Antibody Fv variants against bacterial thioredoxin

Target, bacterial thioredoxin: MASVTAVGDDSFEQEVLQSSTPVLIDFWAPWCGPCRAIAPVVQEIAQDYAGKLKVLKMNVDDNPRTPSRYGVRGIPNLIIFHGGQVKEQIVGAVPKAQLVKAIDQVVNGNA

Starting Fv: VH: QVQLVQSGAEVKKPGASVKVSCKAFGYTFTDFSIHWVRQAPGQGLEWVGWIHPYEGYTNYAQKFQGRVTMTRDTSISTAYMELSRLRSDDTAVYYCARRLGPFIQGYIWGQGTMVTVSS VL: DIQMTQSPSSVSASVGDRVTIACRASESIKDYLNWYQQRPGKAPQLLIYAASNLASGVPSRFSGSGSGTDFTLTINSLQPEDFATYYCQQNYVKPLTFGGGTKLEIK

Folding the sequences together gives this model.
Amino acid sequence: MASVTAVGDDSFEQEVLQSSTPVLIDFWAPWCGPCRAIAPVVQEIAQDYAGKLKVLKMNVDDNPRTPSRYGVRGIPNLIIFHGGQVKEQIVGAVPKAQLVKAIDQVVNGNA
Amino acid sequence: QVQLVQSGAEVKKPGASVKVSCKAFGYTFTDFSIHWVRQAPGQGLEWVGWIHPYEGYTNYAQKFQGRVTMTRDTSISTAYMELSRLRSDDTAVYYCARRLGPFIQGYIWGQGTMVTVSS
Amino acid sequence: DIQMTQSPSSVSASVGDRVTIACRASESIKDYLNWYQQRPGKAPQLLIYAASNLASGVPSRFSGSGSGTDFTLTINSLQPEDFATYYCQQNYVKPLTFGGGTKLEIK
């Protein structure tokens, strides 16, 4: 069963940059109300795109280096990686349809 | 007012275990990680690891891997650090600490718990 | 691991003096550098975060500067309550690491 798993600064290279499939990372923290509000949508996406997209989450308070590297200055912030490169970035809580559009551009090779 | 209150001093023999508690006040306990740092007498500060109470994730300094276990009880807003197979060089004051706020890099600290390991 | 080197290890000074304490990281930590004051028998207390920002309630005679690898804590016009040990700490890379401390003593 596909799920949203945690990634940290020390596993980022292996889990994200070296991934052969596209990766969606949800940058979040427990104190962030909008982050918690979109969590069910991100979980649905993990299930909907099983085998096509790896879906991860990163707590920005415990992992400061990766958010700094990719310009994450506020949360929620979602970044889609493919081939070690940023393909899409979504700032703020957005409807599922907007996330799906961004994901499809990467998964289908149009980004 | 944010405050971290730790359990009292412990005296242990080599080979035993110790479990130190850190009770949080004045904020939502699950919002921020709790770090543990120790200080041997007359020495500097050494990071032991952290636990995030929201999901219970932990990260331990390599030196303590296999000997330290960090847990929490969210119903009483309390974090714990257990250190096993104690030896005399584990004698130290053990502090819990929390980040000051969102994206603020600094920490506030509990009052410390002295752990003495002697035969 | 990132090593944090503090200098001097101790300094003797008088009330009213200006004191400067240095901290060097073994590799760049950007501005992820905190300064703490520790009185004997007490927990460390935050003075400066993110290299140069004064923590709430800290007197303005304390200031921090630097970025990358070289950082400085300055105390202007020392007061009797400032005689303590000072630590720098990086919060960029795990494990979190601390300088060896600088003990500030009355001359």

The site is built largely from thioredoxin loops: Pro30 and Trp31, Val60 to Asn63, and Val72 to Ile75. Strands contribute Trp28, Lys57 and Asn59, and helices add Asp10, Arg36, Pro64, Arg65 and Ser68. In the starting design, the heavy chain covers the tryptophans and the acidic pair Asp61 and Asp62, while the light chain lies around Pro64 and Arg65.

Antibody residues carry the prefix H: or L: for the heavy or light chain, target residues carry none, and numbering is sequential along each chain. All structures and outcomes here are computed predictions, and no binding has been measured. Each mutant is compared with the parent, meaning the best design up to that point.

1. H:E55D, in CDR-H2, is predicted to be strongly deleterious. In the parent, H:Glu55 forms a salt bridge with Lys57, whereas the mutant cannot be placed on the target with confidence. Aspartate keeps the charge but is one methylene shorter, so reach probably matters here as well as charge.

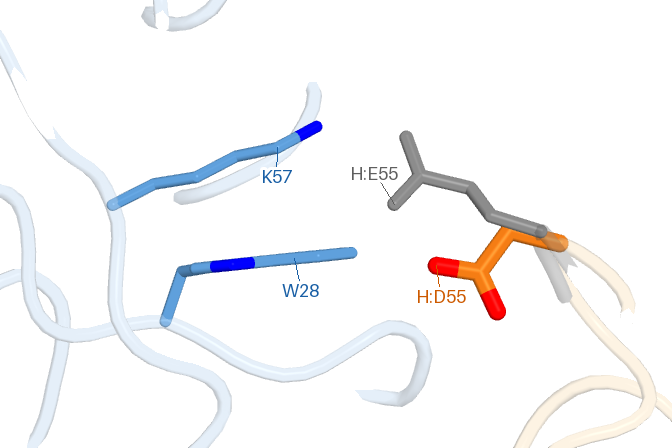
H:E55D beside Trp28 and Lys57, with the old side chain in gray, the new one in orange and target residues in blue. Each close-up shows one of several predicted models, with close polar atoms joined by dashes; a bond that most other predictions lack is treated as absent in the text.

2. H:Y54T in CDR-H2 and H:R99N in CDR-H3 are together predicted to be strongly deleterious. The parent's H:Tyr54 rests against Trp28 and Pro30, and H:Arg99 hydrogen-bonds to the Asp61 backbone. The mutant has no reliable binding geometry. Both replacements are shorter and may fail to reach those partners, but this pair cannot tell us how the damage divides.

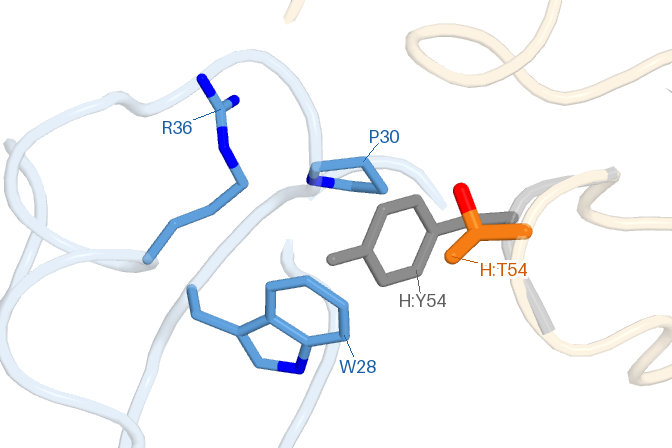
H:Y54T with Trp28, Pro30 and Arg36, the mutant laid onto the parent's pose.

3. L:Y32F, in CDR-L1, is predicted to be beneficial, and the mutant becomes the parent. Without its hydroxyl, the ring still lies against Pro64 and now also meets Ser68, although L:Lys94 loses its hydrogen bond to Asn63. A plain hydrophobic ring may settle more comfortably against this helix.

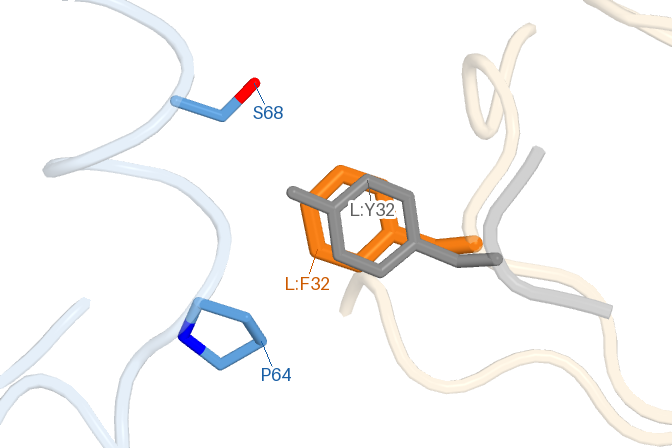
L:Y32F beside Pro64 and Ser68.

4. H:H52Q, in CDR-H2, has a beneficial predicted effect and is carried forward. The histidine contacts Pro30 and hydrogen-bonds to Asn59, while the glutamine only grazes Pro30, Asn59 and Asp62. The contacts therefore do not explain the gain. One possibility is that a flexible side chain fits this space more easily than a rigid ring.

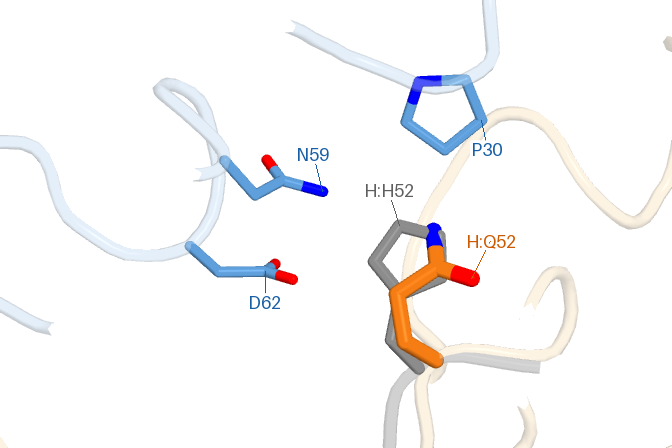
H:H52Q among Pro30, Asn59 and Asp62.

5. For L:N91D, in CDR-L3, the prediction is strongly deleterious. Both residues make only glancing contact with Pro64. Because they are nearly the same shape, charge is the likely cause: a carboxylate is costly to shield from water, and this part of the target already carries Asp61 and Asp62.

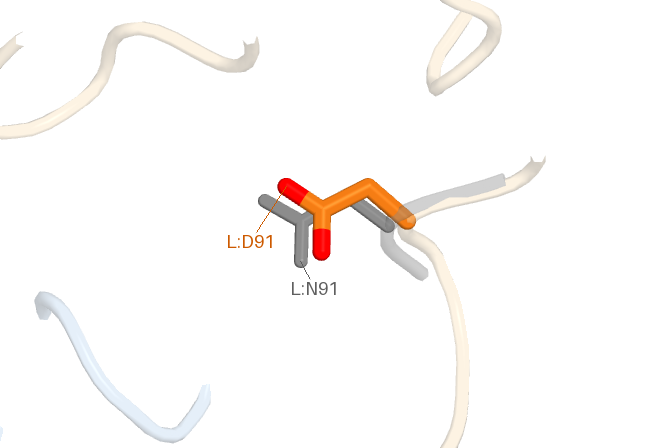
L:N91D, with no target residue close enough to be drawn.

6. H:Y54A, in CDR-H2, is predicted to be severely deleterious. The parent's tyrosine lies against Trp28, Pro30 and Arg36, and cutting it back to a methyl group leaves no confidently modelled complex. Here the position is changed alone, so the result points to its broad aromatic side chain as an anchor.

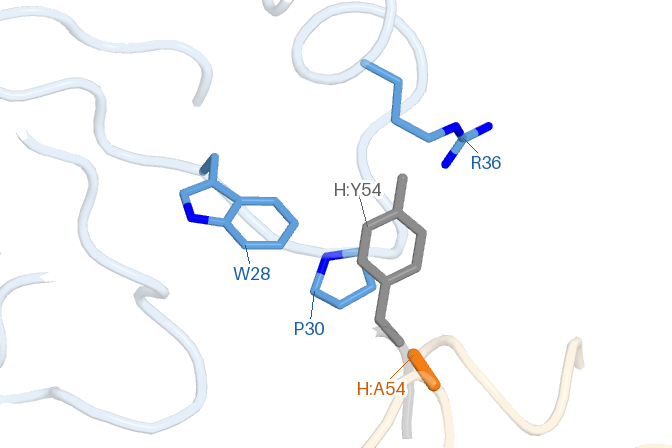
H:Y54A with Trp28, Pro30 and Arg36.

7. H:S33T in CDR-H1 and L:K30D in CDR-L1 are jointly predicted to be neutral, so the parent stays. H:Thr33 preserves the serine's hydrogen bond to Asp62, as another hydroxyl side chain can. L:Asp30 gives up the lysine's hydrogen bond to Ser68, and H:Trp50 no longer contacts Asp62. Either these losses cost little or the edits offset each other.

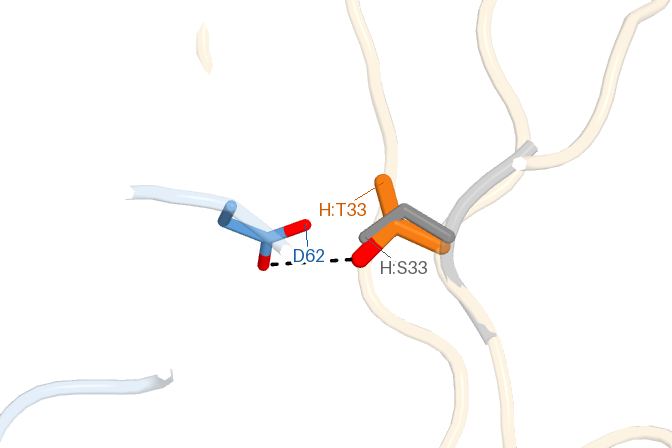
H:S33T next to Asp62.

8. H:Q52Y, in CDR-H2, comes out as strongly deleterious in the prediction. The glutamine sits lightly against Pro30, Asn59 and Asp62, but with tyrosine no dependable pose emerges. Glutamine ranks above histidine and far above tyrosine, which suggests that there is little room for a ring, especially a large one.

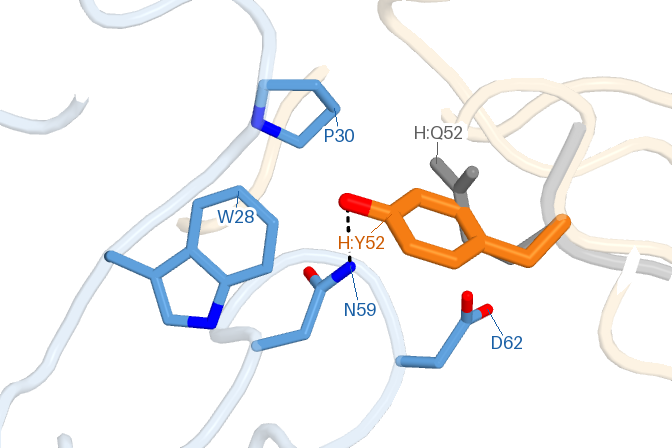
H:Q52Y with Trp28, Pro30, Asn59 and Asp62.

9. L:N91E, in CDR-L3, is predicted to be deleterious. Like asparagine, glutamate only brushes Pro64, and elsewhere H:Arg99 loses its hydrogen bond to the Asp61 backbone. The penalty is smaller than with aspartate, but both acids fare badly, strengthening the inference that negative charge is unwelcome here.

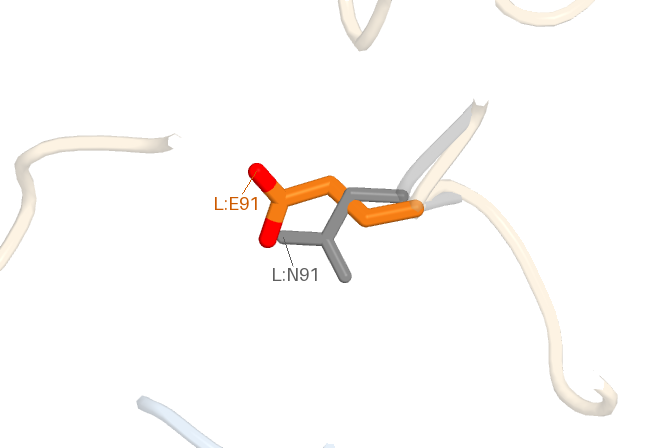
L:N91E, with no target residue near enough to appear.

10. H:P102F, in CDR-H3, has a deleterious predicted effect. The proline rests on Trp31. The phenylalanine instead meets Val60, Pro67 and Arg73, and its backbone hydrogen-bonds to Asp61. Its neighbour H:Phe103, however, loses contact with Trp31, Val60 and Gly74. The new ring appears to displace a useful one, which shows why an edit must be judged across the whole loop.

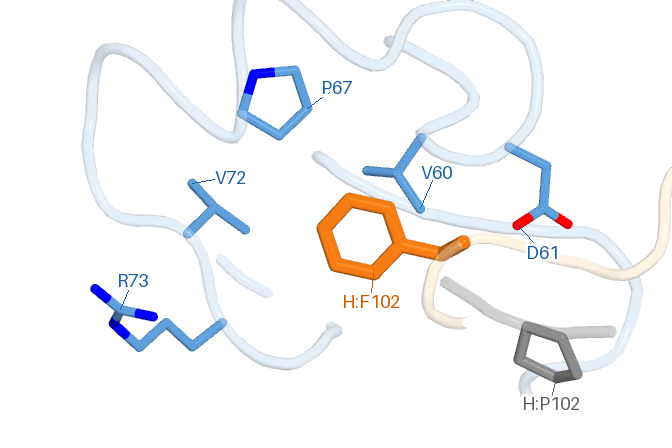
H:P102F with Val60, Asp61, Pro67, Val72 and Arg73, the parent laid onto the mutant's pose.

11. L:N91Y, in CDR-L3, is predicted to be beneficial and joins the parent. Where asparagine scarcely reaches Pro64, tyrosine packs against it. Aromatic faces pair well with proline rings, and tyrosine probably fills this space without the charge penalty inferred for the acids.

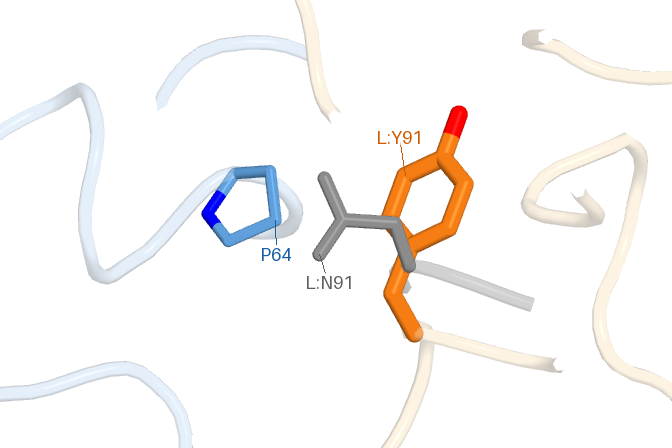
L:N91Y next to Pro64.

12. Combining H:R99N in CDR-H3 with L:K94N in CDR-L3 is predicted to be deleterious. In this parent, H:Arg99 lies against Asp61, hydrogen-bonds to its backbone and forms a salt bridge with Asp62. L:Lys94 hydrogen-bonds to Asn63 and the Asp62 backbone. The asparagines merely skim Asp61 and Asp62, respectively. Packing is also lost between H:Glu55 and Trp28, L:Phe32 and Arg65, and L:Tyr91 and Pro64, although L:Lys30 gains a hydrogen bond to Ser68 and L:Val93 meets Arg65. Removing long, positive side chains from an acidic loop plausibly explains the result, but neither edit is isolated.

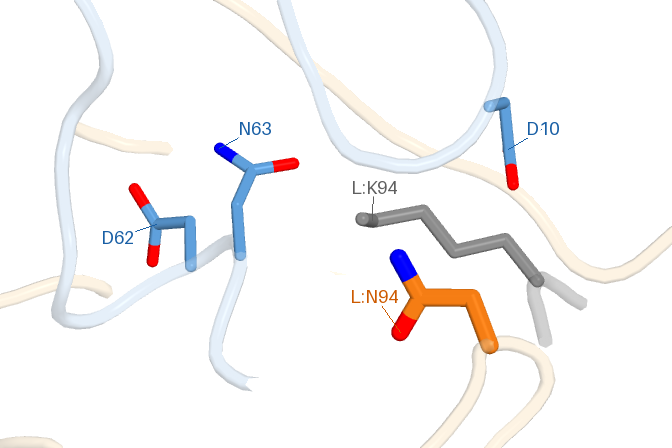
L:K94N with Asp10, Asp62 and Asn63.

13. H:Y57E in CDR-H2 and H:Y107F in CDR-H3 are together predicted to be beneficial, and both are kept. Neither position holds a consistent contact with the target in the parent or the mutant, and H:Glu55 loses its packing against Trp28. The contacts do not account for the improvement, and neither edit can be credited alone.

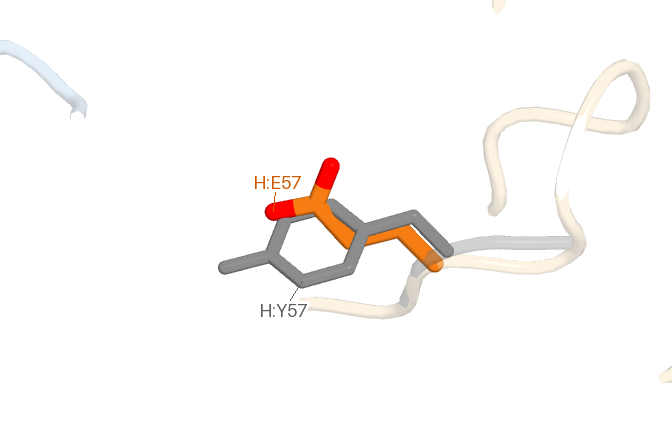
H:Y57E, with no target residue close enough to be drawn.

14. For H:F32Y in CDR-H1 with L:Y92F in CDR-L3, the prediction is neutral, and neither is kept. H:Tyr32 stays against Trp31 and adds contact with Asp61, while H:Gln105 loses its hydrogen bond to the Asp61 backbone. L:Phe92 retains both the packing against Arg65 and the hydrogen bond from its own backbone, interactions that need no ring hydroxyl.

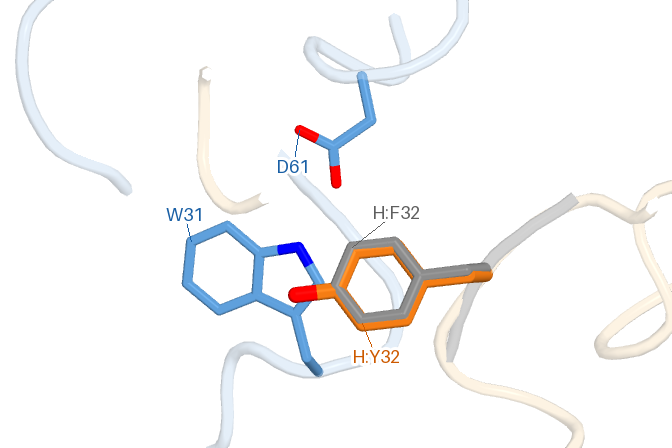
H:F32Y beside Trp31 and Asp61.

15. H:D31N, in CDR-H1, is predicted to be neutral, leaving the parent unchanged. Aspartate and asparagine both lie against Trp31, so this contact seems to depend more on shape than on charge.

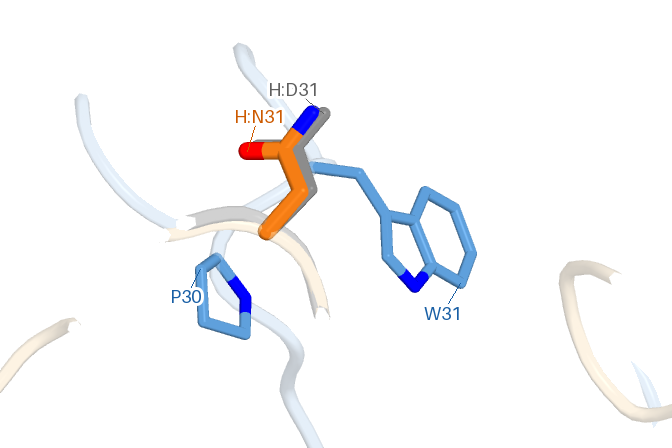
H:D31N beside Pro30 and Trp31.

The best design overall is mutant 13, which carries H:H52Q, H:Y57E, H:Y107F, L:Y32F and L:N91Y. It ranks far above the start in the predictions, and its interface is modelled with confidence.

Final Fv: VH: QVQLVQSGAEVKKPGASVKVSCKAFGYTFTDFSIHWVRQAPGQGLEWVGWIQPYEGETNYAQKFQGRVTMTRDTSISTAYMELSRLRSDDTAVYYCARRLGPFIQGFIWGQGTMVTVSS VL: DIQMTQSPSSVSASVGDRVTIACRASESIKDFLNWYQQRPGKAPQLLIYAASNLASGVPSRFSGSGSGTDFTLTINSLQPEDFATYYCQQYYVKPLTFGGGTKLEIK

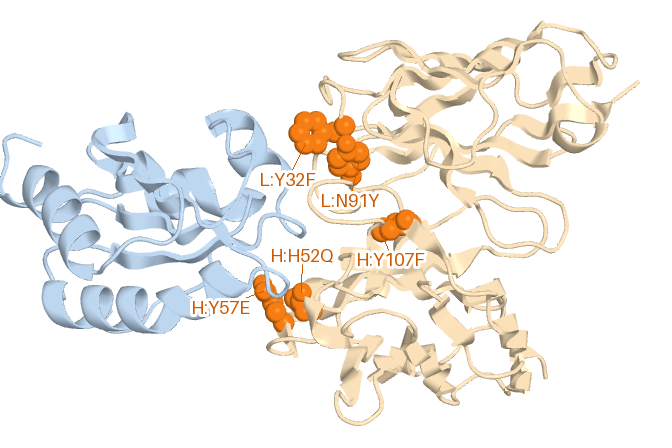
The whole final complex, with thioredoxin in pale blue, the Fv in pale orange and the side chains that differ from the start as orange spheres.

Against this target, the predictions favor aromatic packing on the exposed tryptophans and prolines. H:Tyr54 covers Trp28, Pro30 and Arg36, while H:Phe32, H:Pro102 and H:Phe103 gather around Trp31. At the helix, uncharged rings are preferred, with L:Phe32 and L:Tyr91 against Pro64 and either tyrosine or phenylalanine at L:92 against Arg65.

They also favor charged side chains long enough to reach their partners. Glutamate suits H:55 opposite Lys57, and H:Arg99 and L:Lys94, judged as a pair, suit the loop bearing Asp61 and Asp62. A small hydroxyl side chain at H:33 maintains a hydrogen bond to Asp62. Glutamine is the best residue tried at H:52, and H:31 accepts aspartate or asparagine.

The changes to avoid, by the same predictions, are shortening H:54 or H:55, putting a bulky ring at H:52 or H:102, and placing an acid at L:91. Added bulk appears to help where it fills free space and leaves the neighbouring contacts intact.